An exposed phenylalanine is the landmark of this site: it sits on a target helix beside a second phenylalanine, with small and polar residues around them. Close by, a strand and the chain's last residues add a greasy, leucine-rich patch edged by two aspartates. The target is the FCP1 homology domain-containing protein from Hymenobacter, and the binder is a nanobody. All structures and effects described here are calculated; none has been measured at the bench. Residues are numbered sequentially along each chain.

Target sequence: MIKLYLDIDGVLLTAKHTQAAVGVDAFVDFVTSQFDCYWLTTHCKGDSATALRYVAQFLEPTTVEKLRKAVQPTNWDTLKTEAIDMRSAFYWLDDRPLPVEVAQLRARGVQSRLLL

Starting nanobody, the first incumbent: QVQLQESGGGLVMTGGSLRLSCAVSGRTDSLFLVAWFRQAPGKEREFVSGMYWAVGSTYSADSVKDRFTISRDKTKNTVYLQMNSLKPEDTAVYYCAATDRLIFFGGTKPEQYDYWGQGTQVTVSS

Folding the sequences together gives this model.
């Protein structure tokens, strides 16, 4: 399966006036069934618990359970690109990647894998 | 390329029901989302209901989610919009739309969709 790296803010939750993004339950059902999913978010550095507690404030319990079962944690320090397996087939969903992260993807010829 | 053709529109009384159909043809295996939009006179097209094609998961605008249901018949490559408890404000041209691009913000914007039907008129009278 293709790897999918997921941010939370601006992806699963709206960035302004934080709430569930429109269609998020169907989106989660789709991506957790079709992709090998990974948390790539400031809410996950080595462990999924913080990310799950955060989304649980806004998302339906059944959707949170799909995320708990299917989305794996990542570990990174400064840049999200530290956690991406650049040699894999992957997509990265993030609305606000850092310019240096975009440049790293471009240098590897994989910028098209970043979905804004 | 994908072709979409809506049907099933018409005149219906407030409180009535109508089922719209969208025949989907062409390269349907590559579709990501199929959705219904509507456009009332003098207004912009607005999202009604959508479906992730591969898994059949659906979502709807809050204004219709208790009354409208999107579904599909895989054997006919047809998408339906079942509209119940119709109100005069549901009067609009209804469009079927599709995209084969991965959409990460729910797929509620018309510009996210590349393939469009011609539309079918729904008129709800009091």
């Amino acid at each position: 399966m293709i790897k999918l790296y997921l941010d939370i803010d601006g992806v699963l939750l709206t960035a302004k006036h934080t709430q569930a993004a429109v269609g998020v339950d169907a989106f989660v059902d789709f991506v957790t069934s079709q992709f090998d999913c990974y948390w790539l978010t400031t809410h996950c550095k080595g462990d999924s618990a913080t990310a799950l507690r955060y989304v649980a404030q806004f998302l339906e319990p059944t959707t949170v359970e799909k995320l708990r079962k299917a989305v794996q944690p990542t570990n990174w320090d400064t840049l999200k690109t530290e956690a991406i397996d650049m040699r894999s087939a992957f997509y990265w969903l993030d609305d606000r990647p850092l310019p240096v992260e975009v440049a790293q993807l471009r240098a590897r010829g994989v910028q098209s894998r970043l979905l804004l | 390329q994908v072709q979409l053709q809506e049907s099933g529109g018409g005149l219906v009384m407030t409180g009535g029901s109508l089922r719209l159909s969208c025949a989907v043809s062409g390269r349907t295996d590559s579709l990501f989302l199929v959705a219904w939009f509507r456009q009332a006179p003098g207004k912009e097209r607005e999202f009604v209901s959508g479906m992730y094609w591969a898994v059949g998961s659906t979502y709807s605008a809050d204004s219709v989610k208790d009354r409208f249901t999107i579904s599909r018949d895989k054997t006919k490559n047809t998408v339906y919009l079942q509209m119940n408890s119709l109100k005069p404000e549901d009067t609009a041209v209804y469009y079927c739309a599709a995209t084969d691009r991965l959409i990460f913000f729910g797929g509620t914007k018309p510009e996210q969709y590349d393939y469009w039907g011609q539309g079918t008129q729904v008129t709800v009278s009091s």

The landmark is target F30, and its neighbour is target F27. In the starting model, binder F32 (CDR1), Y52 and V55 (both CDR2) lie against target F30. Binder S57 hydrogen-bonds to target D29, while CDR3 covers the strand and the C-terminal end, around target L93, L115 and L116.

The first mutant is Y59T/F104Y. In the incumbent, Y59 (CDR2) touches target G23 and A26, and F104 (CDR3) lies against target V11, L93, D94, D95 and L116. The pair is predicted to be advantageous, by a plain margin, and both mutations are carried forward. T59 keeps only target G23. Y104 now reaches target F27 and hydrogen-bonds to the backbone of target L116, which probably helps, since tyrosine adds a hydroxyl to phenylalanine's ring. The two mutations are not separated, however.

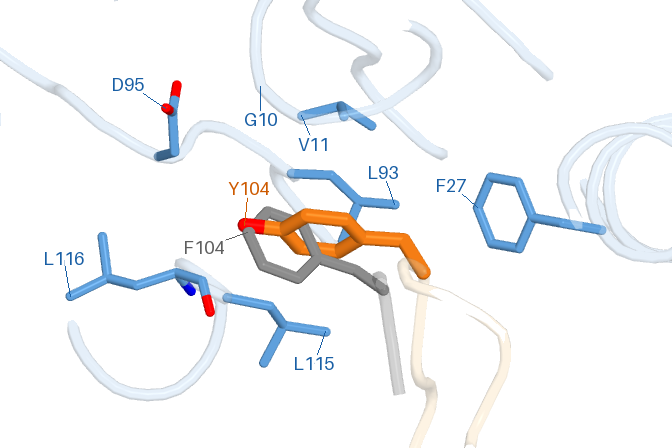
Close-up of F104Y, with the old side chain in gray, the new one in orange and target residues in blue, including V11, F27, L93 and L116. Each close-up shows one of several predicted models, with close polar atoms joined by dashes; the text follows the consensus of the predictions, so the two can differ.

Next comes S30R/T58Y/F105R. Binder S30 (CDR1) has no steady contact, T58 (CDR2) only grazes target A26, and F105 (CDR3) rests on target G10 and A21. Again the mutant is predicted to be plainly advantageous, and it becomes the incumbent. R105 gives up the phenylalanine's packing for a hydrogen bond to the backbone of target L116. Y104 also gains target L115, through packing and a backbone-directed hydrogen bond. R30 finds no steady partner and Y58 still only grazes target A26, so the polar reach of R105 is the likeliest contributor, though this is unproven.

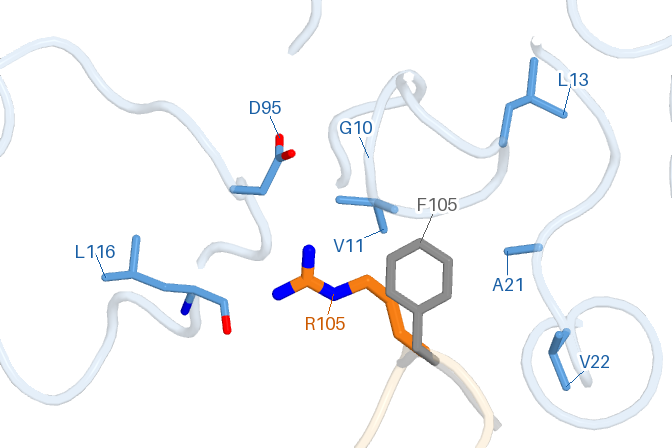
Close-up of F105R, with target G10, V11, A21, V22, D95 and L116 among the residues drawn.

The mutant S57Q/R105Y alters two hydrogen-bonding residues. S57 packs against target A26 and D29 and hydrogen-bonds to target D29; R105 holds the backbone of target L116. Together the mutations are predicted to be severely damaging, and the incumbent stays. The model no longer places the binder dependably, so new contacts cannot be read. Glutamine is bulkier than serine and tyrosine lacks arginine's charge; either change could be at fault.

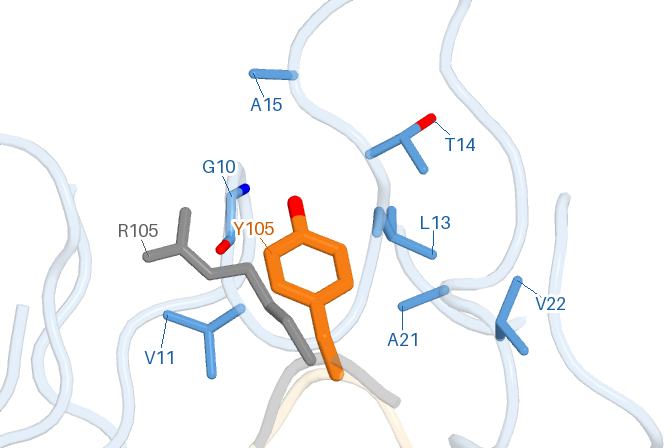
Close-up of R105Y, with target G10, V11, A21 and V22 among the residues drawn.

V55G/Y58H follows, both in CDR2. V55 packs against target F30 and Q34, while Y58 merely brushes target A26. Severe damage is predicted, and neither mutation is kept. The binding pose becomes unreliable. Glycine has no side chain to cover target F30, a probable part of the loss.

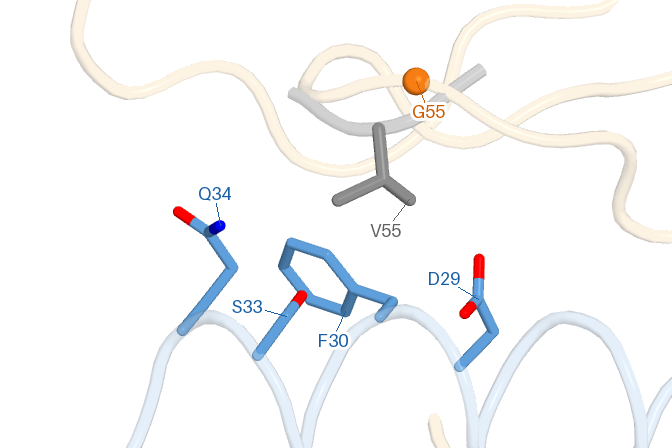
Close-up of V55G, the mutant laid onto the earlier design's pose, with target D29, F30, S33 and Q34.

In Y58T/Y104P/R105F, Y58 grazes target A26 and R105 hydrogen-bonds to the backbone of target L116. Y104 packs on target V11, F27, L93, L115 and L116, with hydrogen bonds to the backbone of the last two. The combination is predicted to be highly damaging; the incumbent is unchanged. T58 grazes target A26 just as tyrosine did, and F105 returns to target G10 and A21. P104 keeps only target F27. Proline has neither ring nor hydroxyl to replace tyrosine's, which probably matters most here.

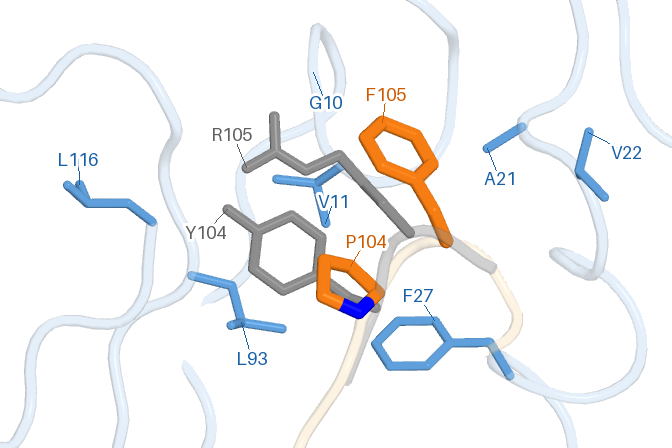
Close-up of Y104P and R105F, with target G10, V11, A21, F27, L93 and L116 among the residues drawn.

A54P/V55P/L102V touches both CDR2 and CDR3. A54 and V55 each pack against target F30 and Q34, and L102 sits among target F30, L93 and L115. This mutant, too, is predicted to be severely damaging, and nothing carries over. No trustworthy interface remains to inspect. Prolines stiffen a loop and valine is shorter than leucine, but the trial cannot say which change hurts.

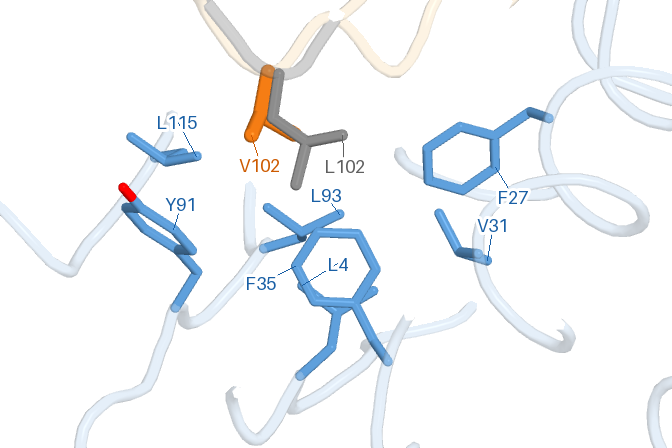
Close-up of L102V, with target L4, F27, F35, Y91, L93 and L115 among the residues drawn.

With Y52L/A54T, the mutations fall under the landmark itself. Y52 lies across target A26, F27 and F30; A54 touches target F30 and Q34. The prediction is strongly damaging, so the incumbent holds. Once more the pose is lost. Leucine is greasy but has no aromatic ring to set against two phenylalanines, a plausible cause that A54T leaves unconfirmed.

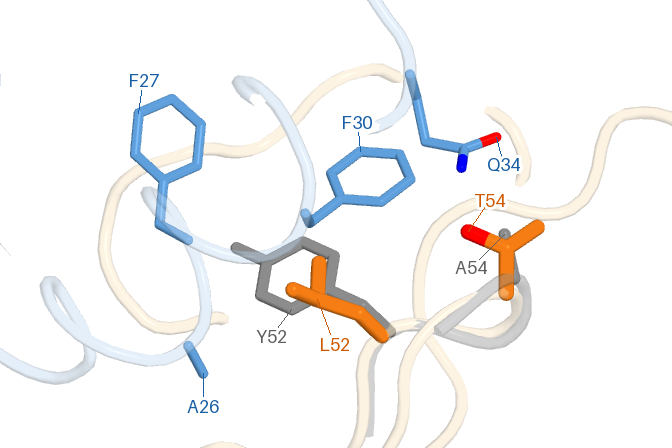
Close-up of Y52L and A54T, the mutant laid onto the earlier design's pose, with target A26, F27, F30 and Q34.

L31N/D100S changes one residue in CDR1 and one in CDR3, neither of which has a steady target contact. The mutant is predicted to be plainly advantageous, and both mutations join the incumbent. N31 now grazes target F30, F35 and Y91, while S100 still touches nothing. Nearby, R30 gains packing on target Q34 and F35, and L102 trades target F30 for F35; F32 lets go of target F30. Asparagine may simply suit a partly exposed spot better than leucine, though D100S could share the credit.

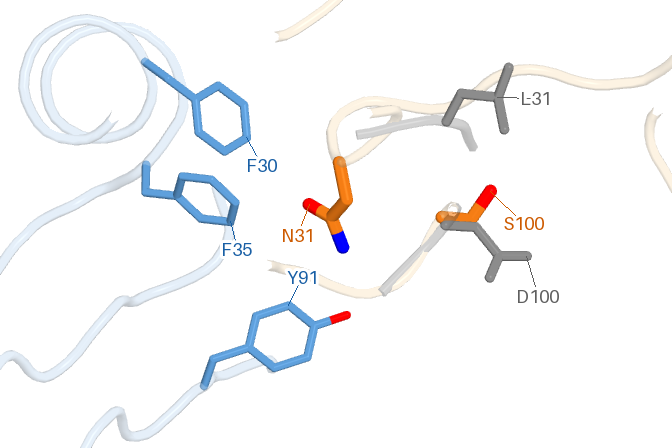
Close-up of L31N and D100S, the old binder laid onto the new pose, with target F30, F35 and Y91.

D29S/K109G swaps two charged binder residues, D29 in CDR1 and K109 in CDR3, that have no steady contact with the target. The mutant is predicted to be tolerated, with essentially no change, and the incumbent is retained. S29 and G109 make no contact either, which fits the neutral result.

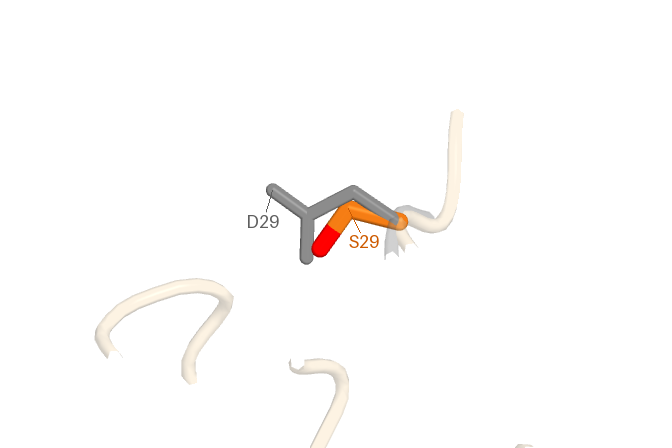
Close-up of D29S, with no target residue close enough to be drawn.

In Y52N/R105K, Y52 again covers target A26, F27 and F30, and R105 hydrogen-bonds to the backbone of target G10 and L116. The pair is predicted to be severely damaging and is dropped. The modelled interface dissolves into uncertainty. Lysine keeps the positive charge, but asparagine replaces a large ring with a small polar group, a poor match for target F27 and F30.

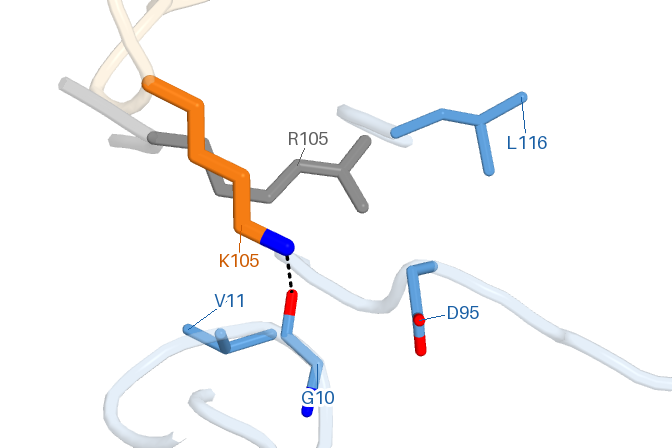
Close-up of R105K, with target G10, V11, D95 and L116.

Y58F/Y104R/G106Y puts new side chains at three places. Y58 grazes target A26; Y104 makes its broad contact with target V11, F27, L93, L115 and L116 and its two hydrogen bonds; G106 pairs backbone to backbone with target V22. Heavy damage is predicted, and the incumbent survives. No dependable contacts are left. Arginine brings charge into a largely greasy pocket, a likely contributor.

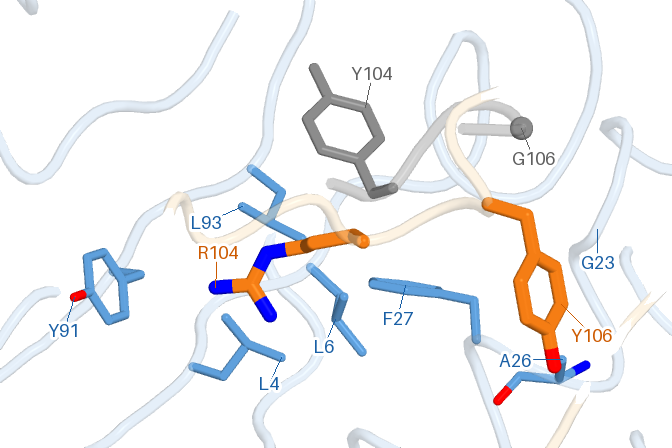
Close-up of Y104R and G106Y, the mutant laid onto the earlier design's pose, with target G23, A26, F27, Y91 and L93 among the residues drawn.

The mutant R30L/Y104H alters R30, which packs on target I2, Q34 and F35, and the same Y104. It is predicted to be damaging, though less drastically than many others, and is not adopted. L30 contacts nothing. H104 keeps target V11, F27 and L93 but loses target L115, L116 and both hydrogen bonds. Histidine's smaller ring offers a partial substitute at best, which may explain the milder loss.

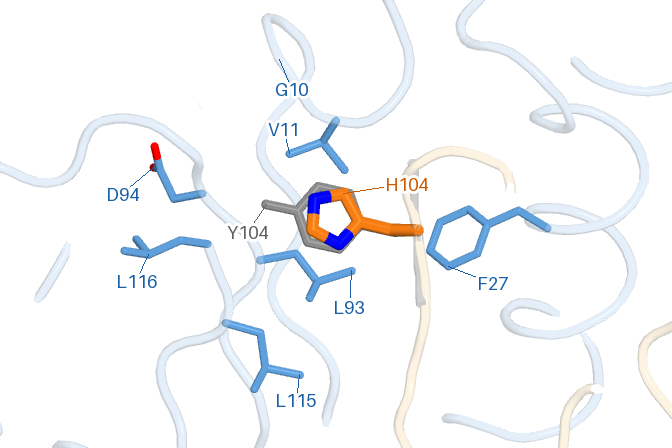
Close-up of Y104H, with target V11, F27, L93, L115 and L116 among the residues drawn.

N31L/T108S starts from two light contacts: N31 grazes target F30, F35 and Y91, and T108 grazes target V22. Strong damage is predicted, and both mutations are discarded. L31 and S108 touch nothing steadily, and R30 loses target Q34 and F35. F32 picks up target F30 and F35, and L102 regains target F30, yet these gains do not rescue the mutant. The contacts alone hardly explain so large a drop.

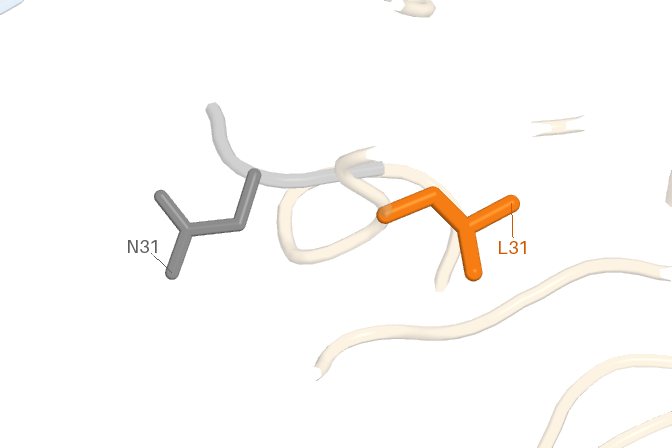
Close-up of N31L, the old binder laid onto the new pose, with no target residue close enough to be drawn.

N31L/Y104P pairs that CDR1 mutation with a change at Y104, the residue spanning target V11, F27, L93, L115 and L116. The mutant is predicted to be severely damaging; the incumbent remains. P104 keeps target F27 and L93 only, and L31 has no steady contact. R30 again slips off target Q34 and F35, while F32 and L102 move onto target F30 and L102 also meets target L4. Losing tyrosine's ring and hydroxyl is a reasonable partial explanation.

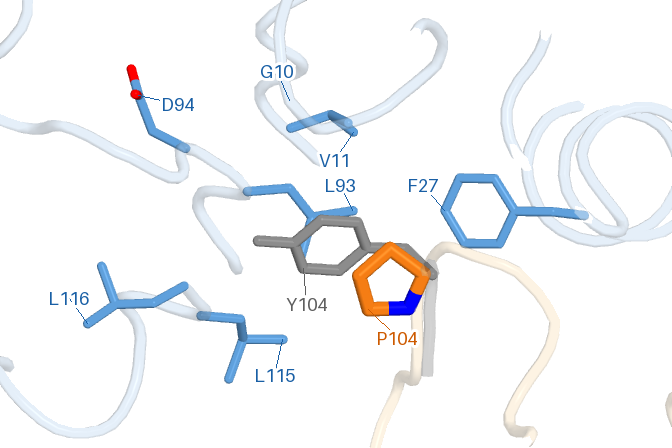
Close-up of Y104P, with target V11, F27, L93, L115 and L116 among the residues drawn.

R30S/N31L/Y104F removes the R30 packing on target I2, Q34 and F35, the light touches of N31, and the hydroxyl of Y104. The outcome is predicted to be highly damaging, and the incumbent stands. S30 and L31 make no steady contact. F104 still packs on target F27, L93 and L115, but both hydrogen bonds to the target backbone vanish, as expected without a hydroxyl. How much each mutation costs remains open.

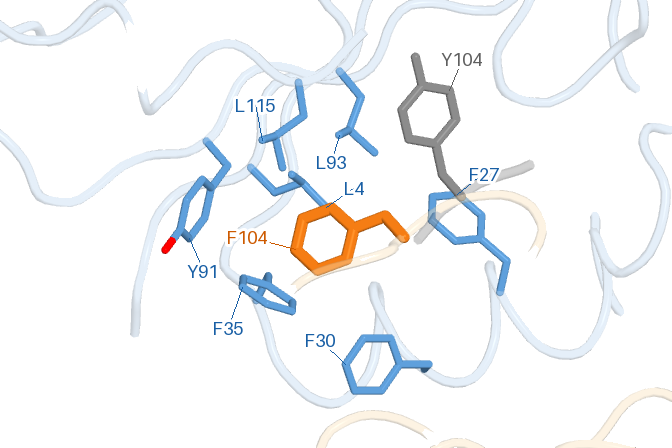
Close-up of Y104F, with target F27, F30, F35, Y91, L93 and L115 among the residues drawn.

For Y52F/Y104L/G106W, the old contacts are Y52 on target A26, F27 and F30, Y104 in its greasy pocket, and the backbone pairing of G106 with target V22. The mutant is predicted to be severely damaging and goes no further. F52 preserves all three of its contacts. L104 retains target L93 and L116 and meets D95, without hydrogen bonds. W106 packs on target V22, G23 and A26 but loses the backbone pairing. Leucine's missing ring and hydroxyl probably contribute; extra tryptophan packing does not compensate.

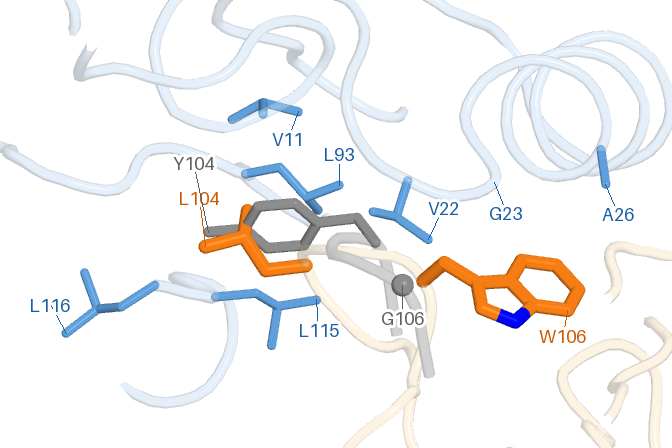
Close-up of Y104L and G106W, with target V11, V22, G23, A26, L93 and L116 among the residues drawn.

R30T/R105L/T108H changes R30 on target I2, Q34 and F35, R105 with its hydrogen bonds to the backbone of target G10 and L116, and T108, which grazes target V22. Severe damage is the prediction, so the incumbent persists. T30 touches nothing, L105 packs on target G10 and A21, and H108 settles on target V22. Y104 also loses its contacts with target L115. Leucine cannot replace arginine's hydrogen bonds, a likely part of the cost.

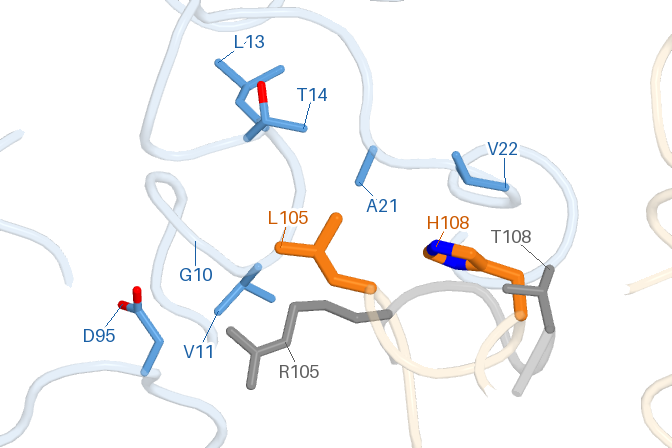
Close-up of R105L and T108H, with target G10, V11, A21, V22 and D95 among the residues drawn.

R30S/Y104G/G106N alters the R30 contacts with target I2, Q34 and F35, the whole Y104 side chain, and the G106 backbone pairing with target V22. The mutant is predicted to be severely damaging and is rejected. The model offers no reliable pose. Glycine strips away everything Y104 contributes, which is probably a large part of the failure.

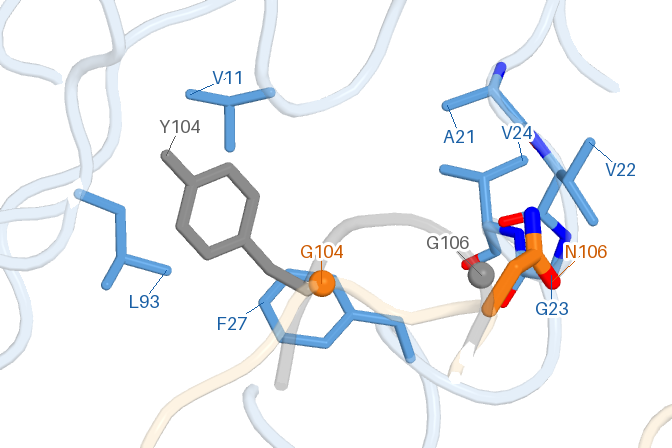
Close-up of Y104G and G106N, the mutant laid onto the earlier design's pose, with target V11, V22, G23, F27 and L93 among the residues drawn.

The overall best is therefore the L31N/D100S mutant, which also carries S30R, T58Y, Y59T, F104Y and F105R. It is predicted to be far better than the starting nanobody, with a confidently modelled interface.

Final nanobody: QVQLQESGGGLVMTGGSLRLSCAVSGRTDRNFLVAWFRQAPGKEREFVSGMYWAVGSYTSADSVKDRFTISRDKTKNTVYLQMNSLKPEDTAVYYCAATSRLIYRGGTKPEQYDYWGQGTQVTVSS

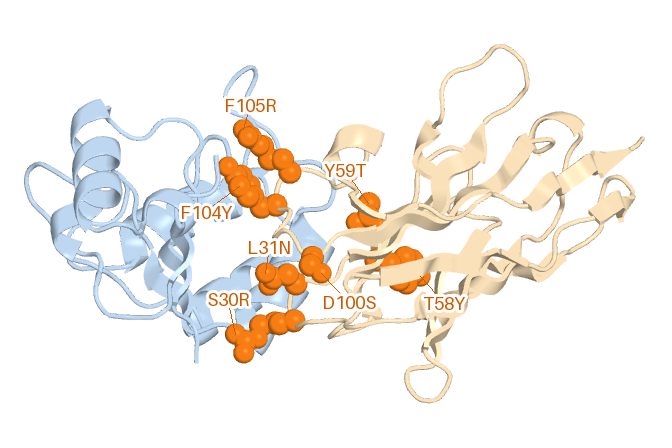
The whole final complex, with the target in pale blue, the binder in pale orange and the side chains that differ from the start as orange spheres.

The predictions favor a binder that meets this target with an aromatic CDR2 and a CDR3 that is both greasy and polar. At position 104, tyrosine suits the pocket of target V11, F27, L93, L115 and L116, adding hydrogen bonds to the backbone at its end. Phenylalanine, histidine, leucine, proline, arginine and glycine all appear in losing mutants, always in company. Arginine at 105 is favored for its hydrogen bonds to the target backbone; tyrosine, phenylalanine, lysine and leucine bring no success there, again never alone.

Under target F27 and F30, position 52 wants an aromatic ring: leucine and asparagine fail in combination, while phenylalanine keeps the contacts but is untested alone. Small residues, A54 and V55, fit against target F30 and Q34, S57 serves target D29, and L102 fills the greasy strand side. Glycine at 106 preserves the pairing with target V22, and larger side chains are best avoided. In CDR1, R30 and N31 look preferable to the alternatives tried, though their separate value is unsettled. Positions 29 and 109, away from the target, appear free to vary.